Scientist: The target is a coenzyme Q-binding protein COQ10 START domain-containing protein from a Planctomycetota bacterium: MEATMPGVTRSAVIHGVSPKELYDVVTDYPSYPTFFKDFTRCVIHEKQGNVWIVEFFAKVVKEVSYTLRIVHDPEQLTTRWTFIRGRLVSDSKGGWAFSEVEGGARVDYEAEIEVNAPLPGFLKKKIQDAILNRSIATMFAQLEAEALRRRG

The starting design is a 91-residue minibinder: MSEEEIERRIRELFAIAERILSKKFRRAEERGESEEEALEELNAVLKVLLDLHDFQEEYEERKKKGEEEGGEEEDEEMLELFKRALEELAQ

Folding the sequences together gives this model.
């Protein structure tokens, strides 16, 4: 039985930057450790056109890693990923979308993640929700800061 | 230590970790703590649980490969370390 409920959808408007600037930050995977504080390393293993295989290493409680197949649409400024493999993460899908609004850019983020840990269901859900909510708020702030920094 | 004994101890350690997590999480809720505050209190137990999970996966891989000798003393030492860590966190 496949569960699709562990996930988050989040939208925000970031002022003073363009959608393209945000897209460029989000797709700069090797630099993630310099601006997304939870990431310790990100490696692009393969690029085949707009489809990239990227491995992420992140530390929240303990370091986890996961490898994603990421489809990029640089004309629409979107990404979509699906899961290839991981350690302590057993599935994931989601994406980013950036669009223009007056004075800045709209960011739309979706992510579903399944954690491979032997926890009672109610604890697992509560812990996953808490981590996701904290991480997403932090990532949006860090994305804004990095995009502004790149402007100079 | 037999294969059956190692597997039993792994199950027991998971059960202990789950009980500690449940108790600490319930306490955090009773105190009205935010999710972030609760996670900070749970962090040490979660780390041990995740480390124990890694140990279990490594053990299962060795078992599938038919590696029956070597490492039993190291496995026993690791299980004892997990036990002591959880005992400290339970207090």
């Amino acid at each position: 039985m496949e569960a699709t409920m562990p996930g988050v959808t989040r939208s925000a408007v970031i002022h003073g930057v363009s959608p393209k600037e945000l897209y460029d930050v989000v797709t700069d995977y090797p630099s993630y450790p310099t601006f997304f504080k939870d990431f310790t390393r990100c490696v692009i293993h393969e690029k085949q056109g707009n489809v990239w295989i990227v491995e992420f290493f992140a530390k929240v409680v303990k370091e986890v890693s996961y490898t994603l197949r990421i489809v990029h649409d640089p004309e629409q400024l979107t990404t979509r990923w699906t899961f290839i493999r991981g350690r302590l993460v057993s599935d994931s899908k989601g994406g980013w979308a950036f669009s223009e609004v007056e004075g800045g850019a709209r960011v739309d983020y979706e992510a579903e993640i399944e954690v491979n840990a032997p926890l009672p269901g109610f604890l697992k859900k509560k812990i996953q929700d808490a981590i996701l909510n904290r991480s997403i708020a932090t990532m949006f702030a860090q994305l804004e800061a990095e995009a502004l920094r790149r402007r100079g | 230590m037999s294969e059956e004994e190692i597997e039993r101890r792994i199950r027991e350690l998971f059960a202990i970790a789950e009980r500690i997590l449940s108790k600490k999480f319930r306490r955090a809720e009773e105190r009205g703590e935010s999710e972030e505050e609760a996670l900070e209190e749970l962090n040490a137990v979660l780390k041990v649980l995740l480390d124990l999970h890694d140990f279990q996966e490594e053990y299962e891989e060795r078992k599938k490969k038919g590696e029956e000798e070597g490492g039993e003393e190291e496995d026993e030492e690791m299980l004892e370390l997990f036990k002591r860590a959880l005992e400290e966190l339970a207090q």

Where do they meet?

Colleague: Two binder helices cover the target's largely nonpolar Pro118 to Ile131 stretch and its loop residues Val61 and Leu88. The target's Lys62, Arg87, Lys126 and Arg134 add positive charge. All structures and binding effects here are computed and would need confirming by experiment.

Scientist: Binder Glu18 rests against target Pro120, while binder Ala38 has no lasting contact. Tell me whether Glu18 to Ala with Ala38 to Phe affects binding.

Colleague: It seems to: predicted binding improves, and this mutant becomes the reference. Ala18 only brushes the target, Phe38 meets target Ala130, and binder Glu35 gains a hydrogen bond to target Asn133. The ring may bury more surface, though either replacement could be responsible.

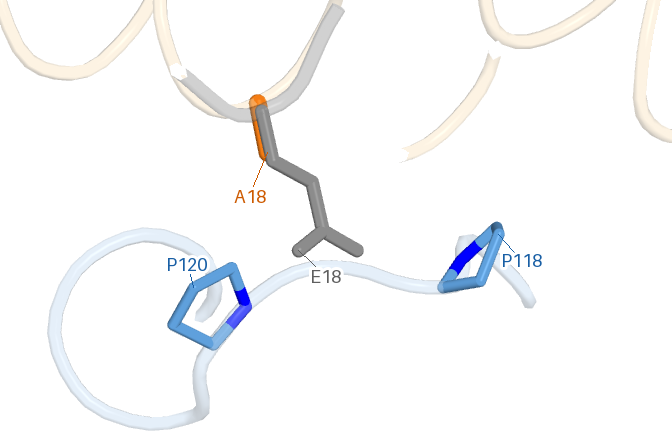
Binder Glu18 to Ala, with the old side chain gray, the new one orange, and target Pro118 and Pro120 blue. These views use one predicted model apiece and draw its polar contacts as dashes; the text goes by what most predictions agree on, which may be fewer bonds.

Scientist: Binder Glu35 has that hydrogen bond, and Glu36 grazes target Arg134. Does the mutant with Glu35 to Phe and Glu36 to Tyr bind more tightly than the reference?

Colleague: No, far less tightly in the prediction, with no reliable placement on the target. Trading two acids for bulky rings may suit this positively charged area poorly.

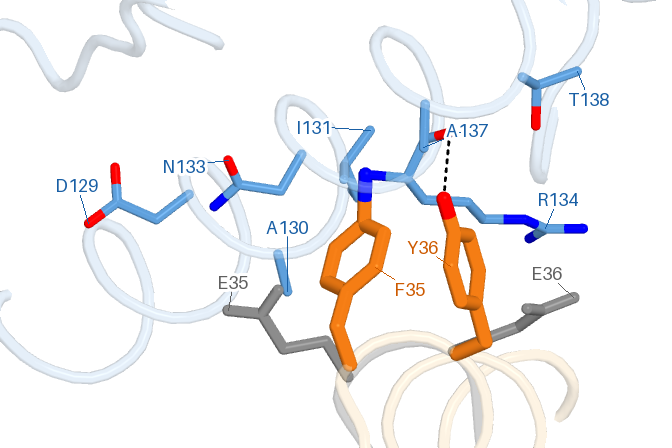
Binder Glu35 to Phe and Glu36 to Tyr, near target Ala130, Asn133 and Arg134.

Scientist: Binder Asn43 just reaches target Val60 and Val61. Does Asn43 to Tyr, with binder Glu35 to Ser, cost us any binding?

Colleague: No cost; predicted binding holds, and the reference stays. Tyr43 lies against target Val61 and hydrogen-bonds to target Arg134, but Ser35 has no lasting partner and binder Leu39 loses its packing. The gains and losses may cancel.

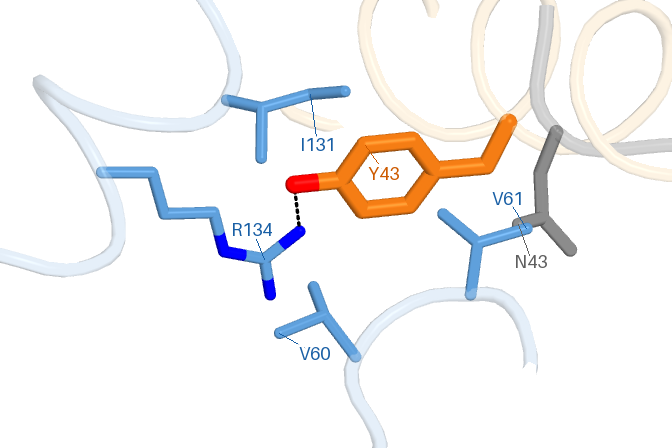
Binder Asn43 to Tyr, near target Val61 and Arg134.

Scientist: Binder Phe25 contacts target Leu123 and Lys126, and binder Leu39 contacts target Ala130, Ile131 and Arg134. Does Phe25 to Tyr with Leu39 to Arg strengthen binding?

Colleague: No, modelled binding gets weaker. Tyr25 keeps the same partners, but Arg39 sits close to target Arg134, the binder shifts, and its Glu35 leaves target Asn133. Repulsion between the arginines is a plausible cause.

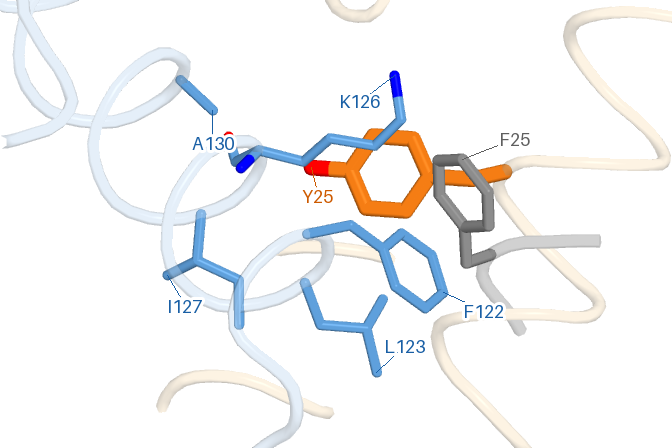
Binder Phe25 to Tyr, near target Phe122, Leu123 and Lys126.

Scientist: Binder Leu50 nestles against target Val61, Lys62 and Leu88, and binder Glu35 still bonds to target Asn133. Would you expect Glu35 to Asp with Leu50 to Ile to loosen the hold?

Colleague: No, it is predicted to tighten, making this the new reference. Asp35 keeps the hydrogen bond, touches target Ala130 and forms a salt bridge with target Lys126. Ile50 keeps leucine's partners. Target Lys62 gains contact with binder Lys47 but loses its bridge to binder Asp54. The shorter acid may place its charge better, though Ile50 could also contribute.

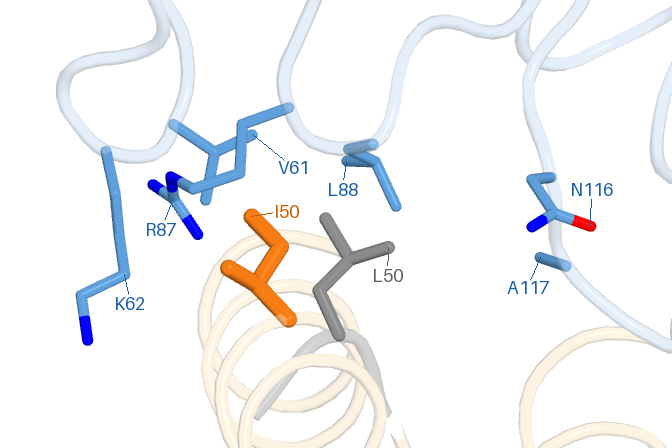
Binder Leu50 to Ile, near target Val61, Lys62 and Leu88.

Scientist: Starting from those contacts, tell me whether binder Asp35 to His with Ile50 to Asp affects binding.

Colleague: It seems to: predicted binding weakens sharply, and no dependable arrangement emerges. Histidine removes the negative charge beside target Lys126, and burying aspartate against target Val61 and Leu88 would probably be costly.

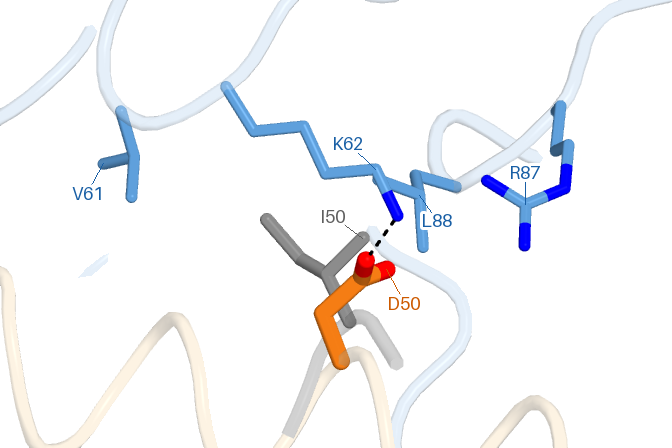
Binder Ile50 to Asp, near target Val61, Lys62 and Leu88.

Scientist: Binder Leu46 touches target Val61, and binder Asp54 pairs with target Arg87. Does the mutant with Leu46 to Ile and Asp54 to Tyr bind more tightly than the reference?

Colleague: No, it is computed to bind far less tightly. Both new residues keep their neighbours, and binder Glu57 and Glu58 take over pairing with Arg87, but binder Ile50 loses target Val61. Poorer packing there may matter, though the contacts don't explain so large a drop.

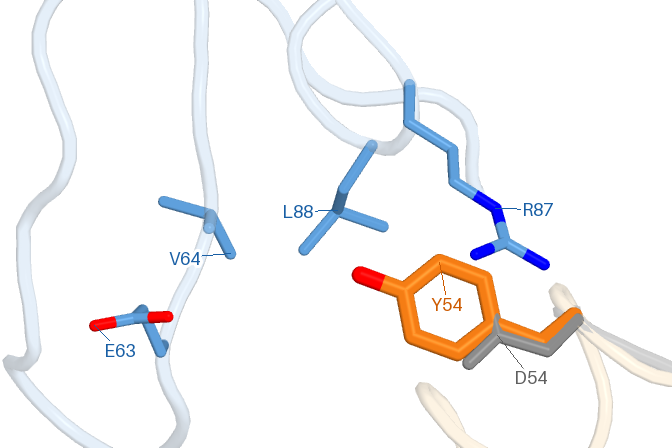
Binder Asp54 to Tyr, near target Arg87 and Leu88.

Scientist: Binder Leu49 leans on target Leu119, and binder Asp51 bridges to target Lys62. Does Leu49 to Ile with Asp51 to Trp cost us anything?

Colleague: Yes, much of the predicted binding is lost, and the binder's position becomes uncertain. Tryptophan cannot make the salt bridge, and isoleucine's branching near the backbone may fit less well.

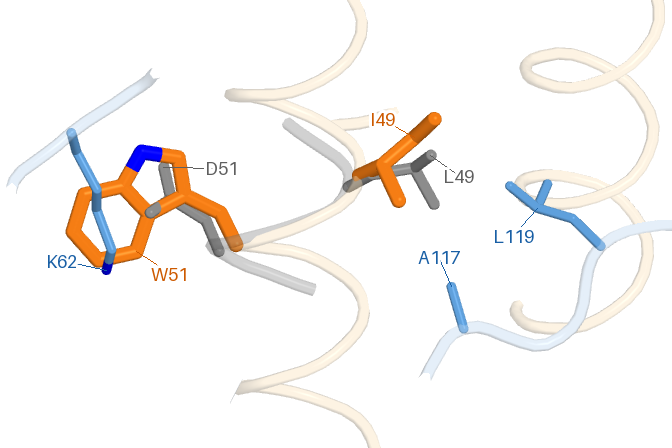
Binder Asp51 to Trp and Leu49 to Ile, near target Lys62 and Leu119.

Scientist: Binder Asp35 engages target Lys126 and Asn133, and binder Leu46 meets target Val61. Does Asp35 to Leu with Leu46 to His strengthen binding?

Colleague: No, computed binding gets much weaker, without a trustworthy complex to inspect. The likely trouble is a nonpolar group facing polar partners and a polar ring facing valine.

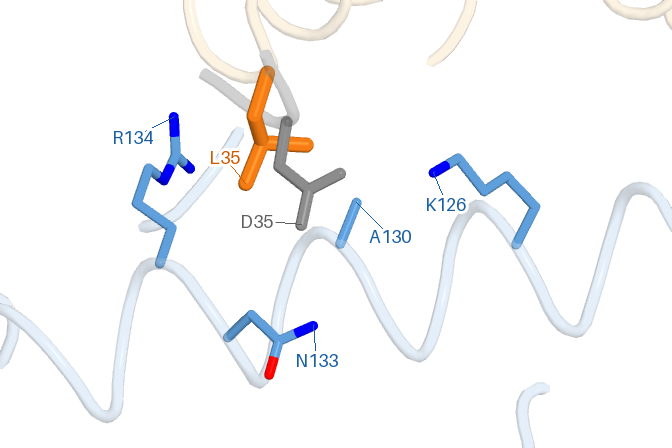
Binder Asp35 to Leu, overlaid on the reference pose near target Lys126, Ala130 and Asn133.

Scientist: Binder Leu21 and Leu49 both contact target Leu119, and the former also reaches target Leu123. Would you expect Leu21 to Arg with Leu49 to Gln to loosen the hold?

Colleague: Yes, the predicted hold loosens greatly, leaving no clear binding geometry. Charged and polar side chains give up favorable contact with water when buried, so they probably cover these target leucines poorly.

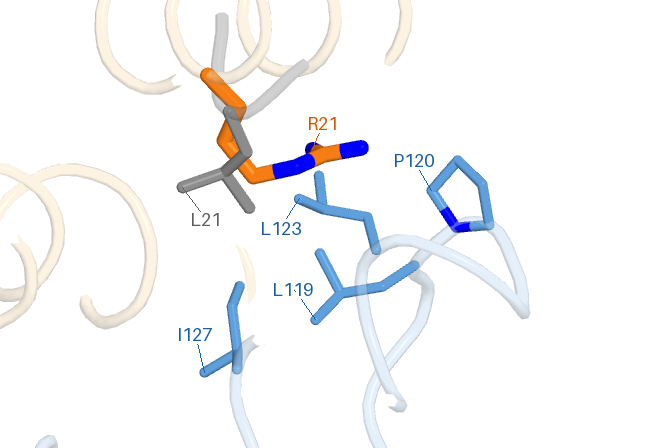
Binder Leu21 to Arg, near target Leu119 and Leu123.

Scientist: Binder Asp35 still faces target Lys126 and Asn133, and binder Leu49 faces target Leu119. Tell me whether Asp35 to Asn with Leu49 to Tyr affects binding.

Colleague: It seems to: modelled binding weakens greatly. Asn35 touches target Ala130 but makes neither the salt bridge nor the hydrogen bond. Tyr49 spreads across target Pro118, Leu119 and Pro120, while binder Leu21, Lys47 and Ile50 each lose some packing. The missing charge, the ring's bulk, or both may be responsible.

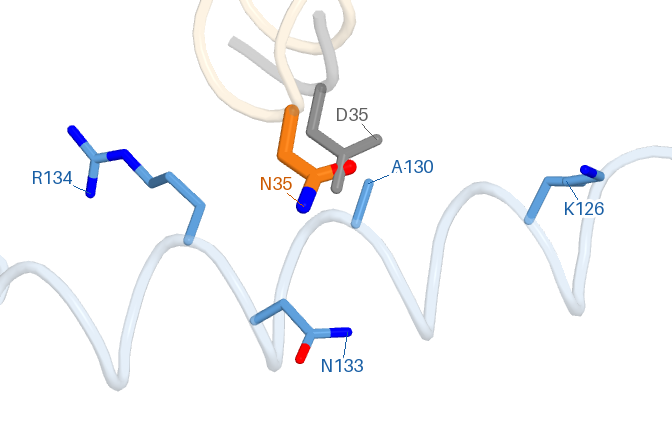
Binder Asp35 to Asn, near target Lys126, Ala130 and Asn133.

Scientist: Binder Ala18 skims target Leu119, Pro120 and Leu123, and binder Leu46 sits on target Val61. Does the mutant with Ala18 to Ser and Leu46 to Ile bind more tightly than the reference?

Colleague: No, less tightly by prediction. The contacts are unchanged and offer no explanation. Both mutants carrying Ile46 fare worse, which hints that leucine's shape or greater preference for helices matters.

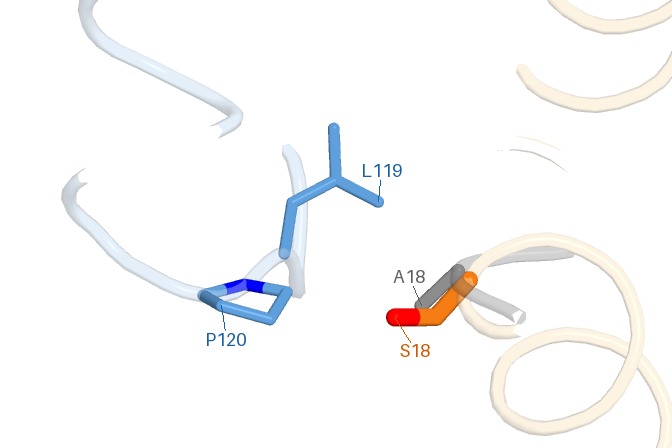
Binder Ala18 to Ser, near target Leu119 and Pro120.

Scientist: Binder Phe38 now lies against target Lys126 and Ile127, and binder Leu39 against target Ala130, Ile131 and Arg134. Does Phe38 to Leu with Leu39 to Gln cost us anything?

Colleague: No cost; expected binding holds, though neither replacement is kept. Leu38 only grazes target Ala130, and Gln39 retains just Arg134. Other packing slips too, but binder Phe25 gains target Ile127 and binder Asn43 gains target Val61, which may compensate.

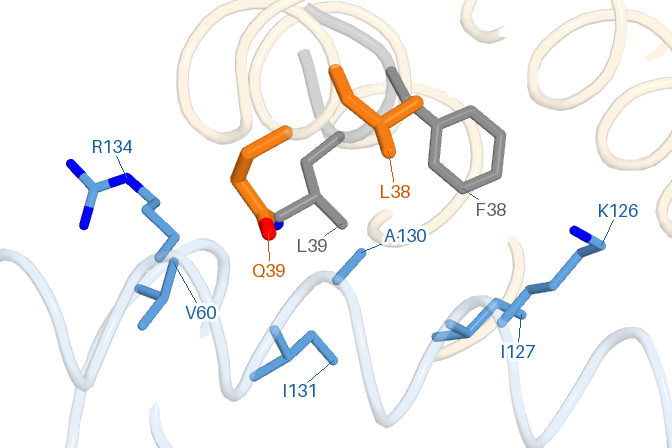
Binder Leu39 to Gln and Phe38 to Leu, near target Ile127, Ala130 and Arg134.

Scientist: Binder Lys47 runs along target Val61 and Lys62, and binder Phe38 along target Lys126 and Ile127. Does Phe38 to Val with Lys47 to Tyr strengthen binding?

Colleague: No, predicted binding stays about the same, so the reference stands. Tyr47 keeps lysine's partners, Val38 makes no lasting contact, and binder Asp35 loses its hydrogen bond. Binder Phe25 again trades target Phe122 for Ile127, perhaps covering for the missing ring.

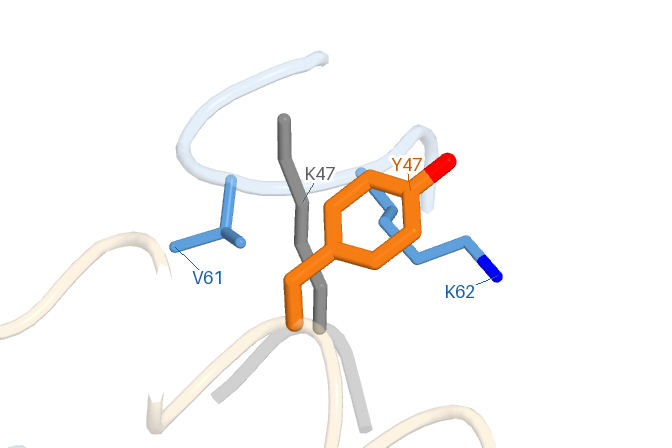
Binder Lys47 to Tyr, near target Val61 and Lys62.

Scientist: Binder Ser22 lightly touches target Phe122 and Leu123. Binder His53 contacts target Leu88 and hydrogen-bonds to the backbone of target Asn116. Would you expect Ser22 to Val with His53 to Met to loosen the hold?

Colleague: No, the modelled hold tightens, and this becomes the reference. Val22 settles against target Phe122, and Met53 against target Leu88, Ala117 and Pro118. Together, their nonpolar packing seems to outweigh the lost hydrogen bond.

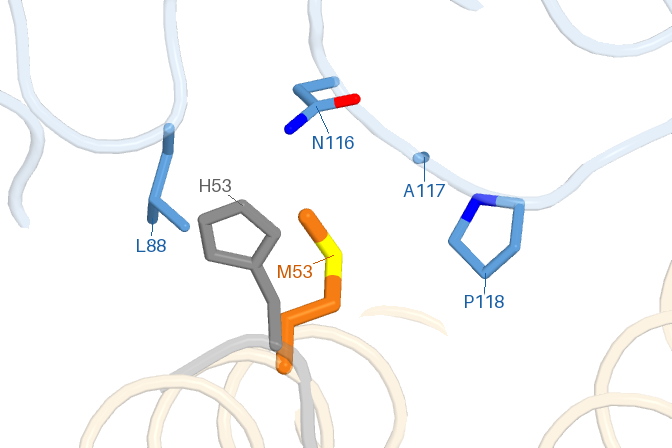
Binder His53 to Met, near target Leu88, Asn116, Ala117 and Pro118.

Scientist: Binder Phe25 spans target Phe122, Leu123 and Lys126, and binder Leu39 spans target Ala130, Ile131 and Arg134. Tell me whether Phe25 to Val with Leu39 to Asp affects binding.

Colleague: It seems to: predicted binding falls steeply. Val25 reaches only target Lys126, Asp39 only target Arg134, and binder Asp35 and Phe38 also lose contacts. New salt bridges, from Asp39 to Arg134 and from binder Glu29 to Lys126, apparently cannot repay the lost packing.

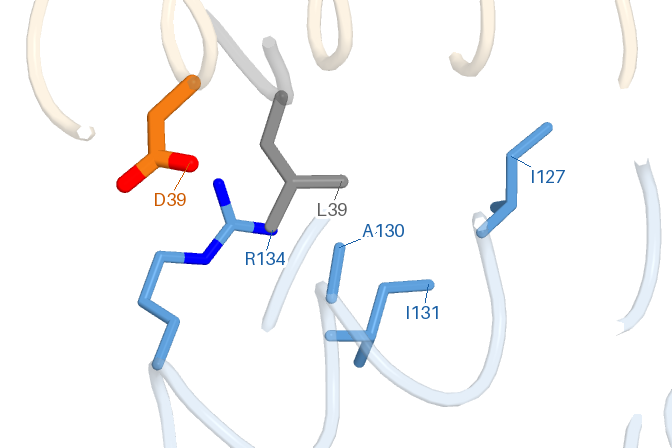
Binder Leu39 to Asp, near target Ala130, Ile131 and Arg134.

Scientist: Which design comes out best overall?

Colleague: The one carrying Glu18 to Ala, Ser22 to Val, Glu35 to Asp, Ala38 to Phe, Leu50 to Ile and His53 to Met. Its interface is confidently modelled, and it is predicted to bind far better than the start: MSEEEIERRIRELFAIAARILVKKFRRAEERGESDEEFLEELNAVLKVLIDLMDFQEEYEERKKKGEEEGGEEEDEEMLELFKRALEELAQ

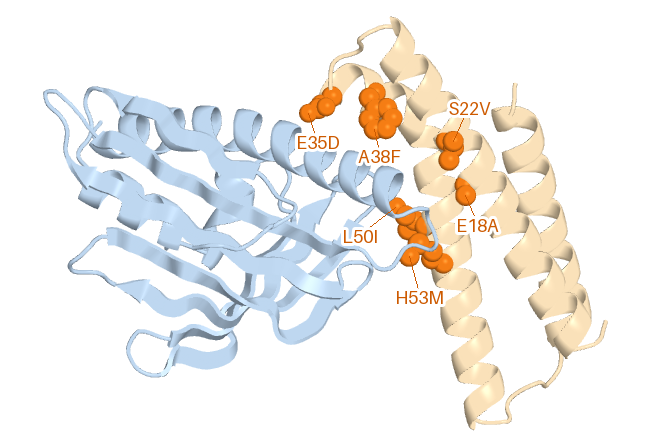
The final complex, with the target pale blue, the binder pale orange, and side chains that differ from the start as orange spheres.

Scientist: What does this target want from a binder?

Colleague: The predictions favor a nonpolar core bordered by acids, though paired replacements leave individual roles inferred. Binder Phe14, Leu21, Val22, Phe25 and Leu49 cover the target's Pro118 to Leu123 stretch. Binder Leu46, Ile50 and Met53 cover target Val61 and Leu88, while binder Phe38, Leu39 and Leu42 line the helix around target Ile127 and Ile131. At the edges, binder Asp35, Asp51 and Asp54 pair with target Lys126, Lys62 and Arg87, respectively.

On the binder, they tolerate a smaller nonpolar residue at 38, glutamine at 39 and tyrosine at 47 in the combinations tried. They favor keeping leucine at 46 and 49, phenylalanine at 25, and those aspartates. They disfavor charge at 21, 39 or 50 and polar groups at 46 or 49, where the binder faces nonpolar target surface.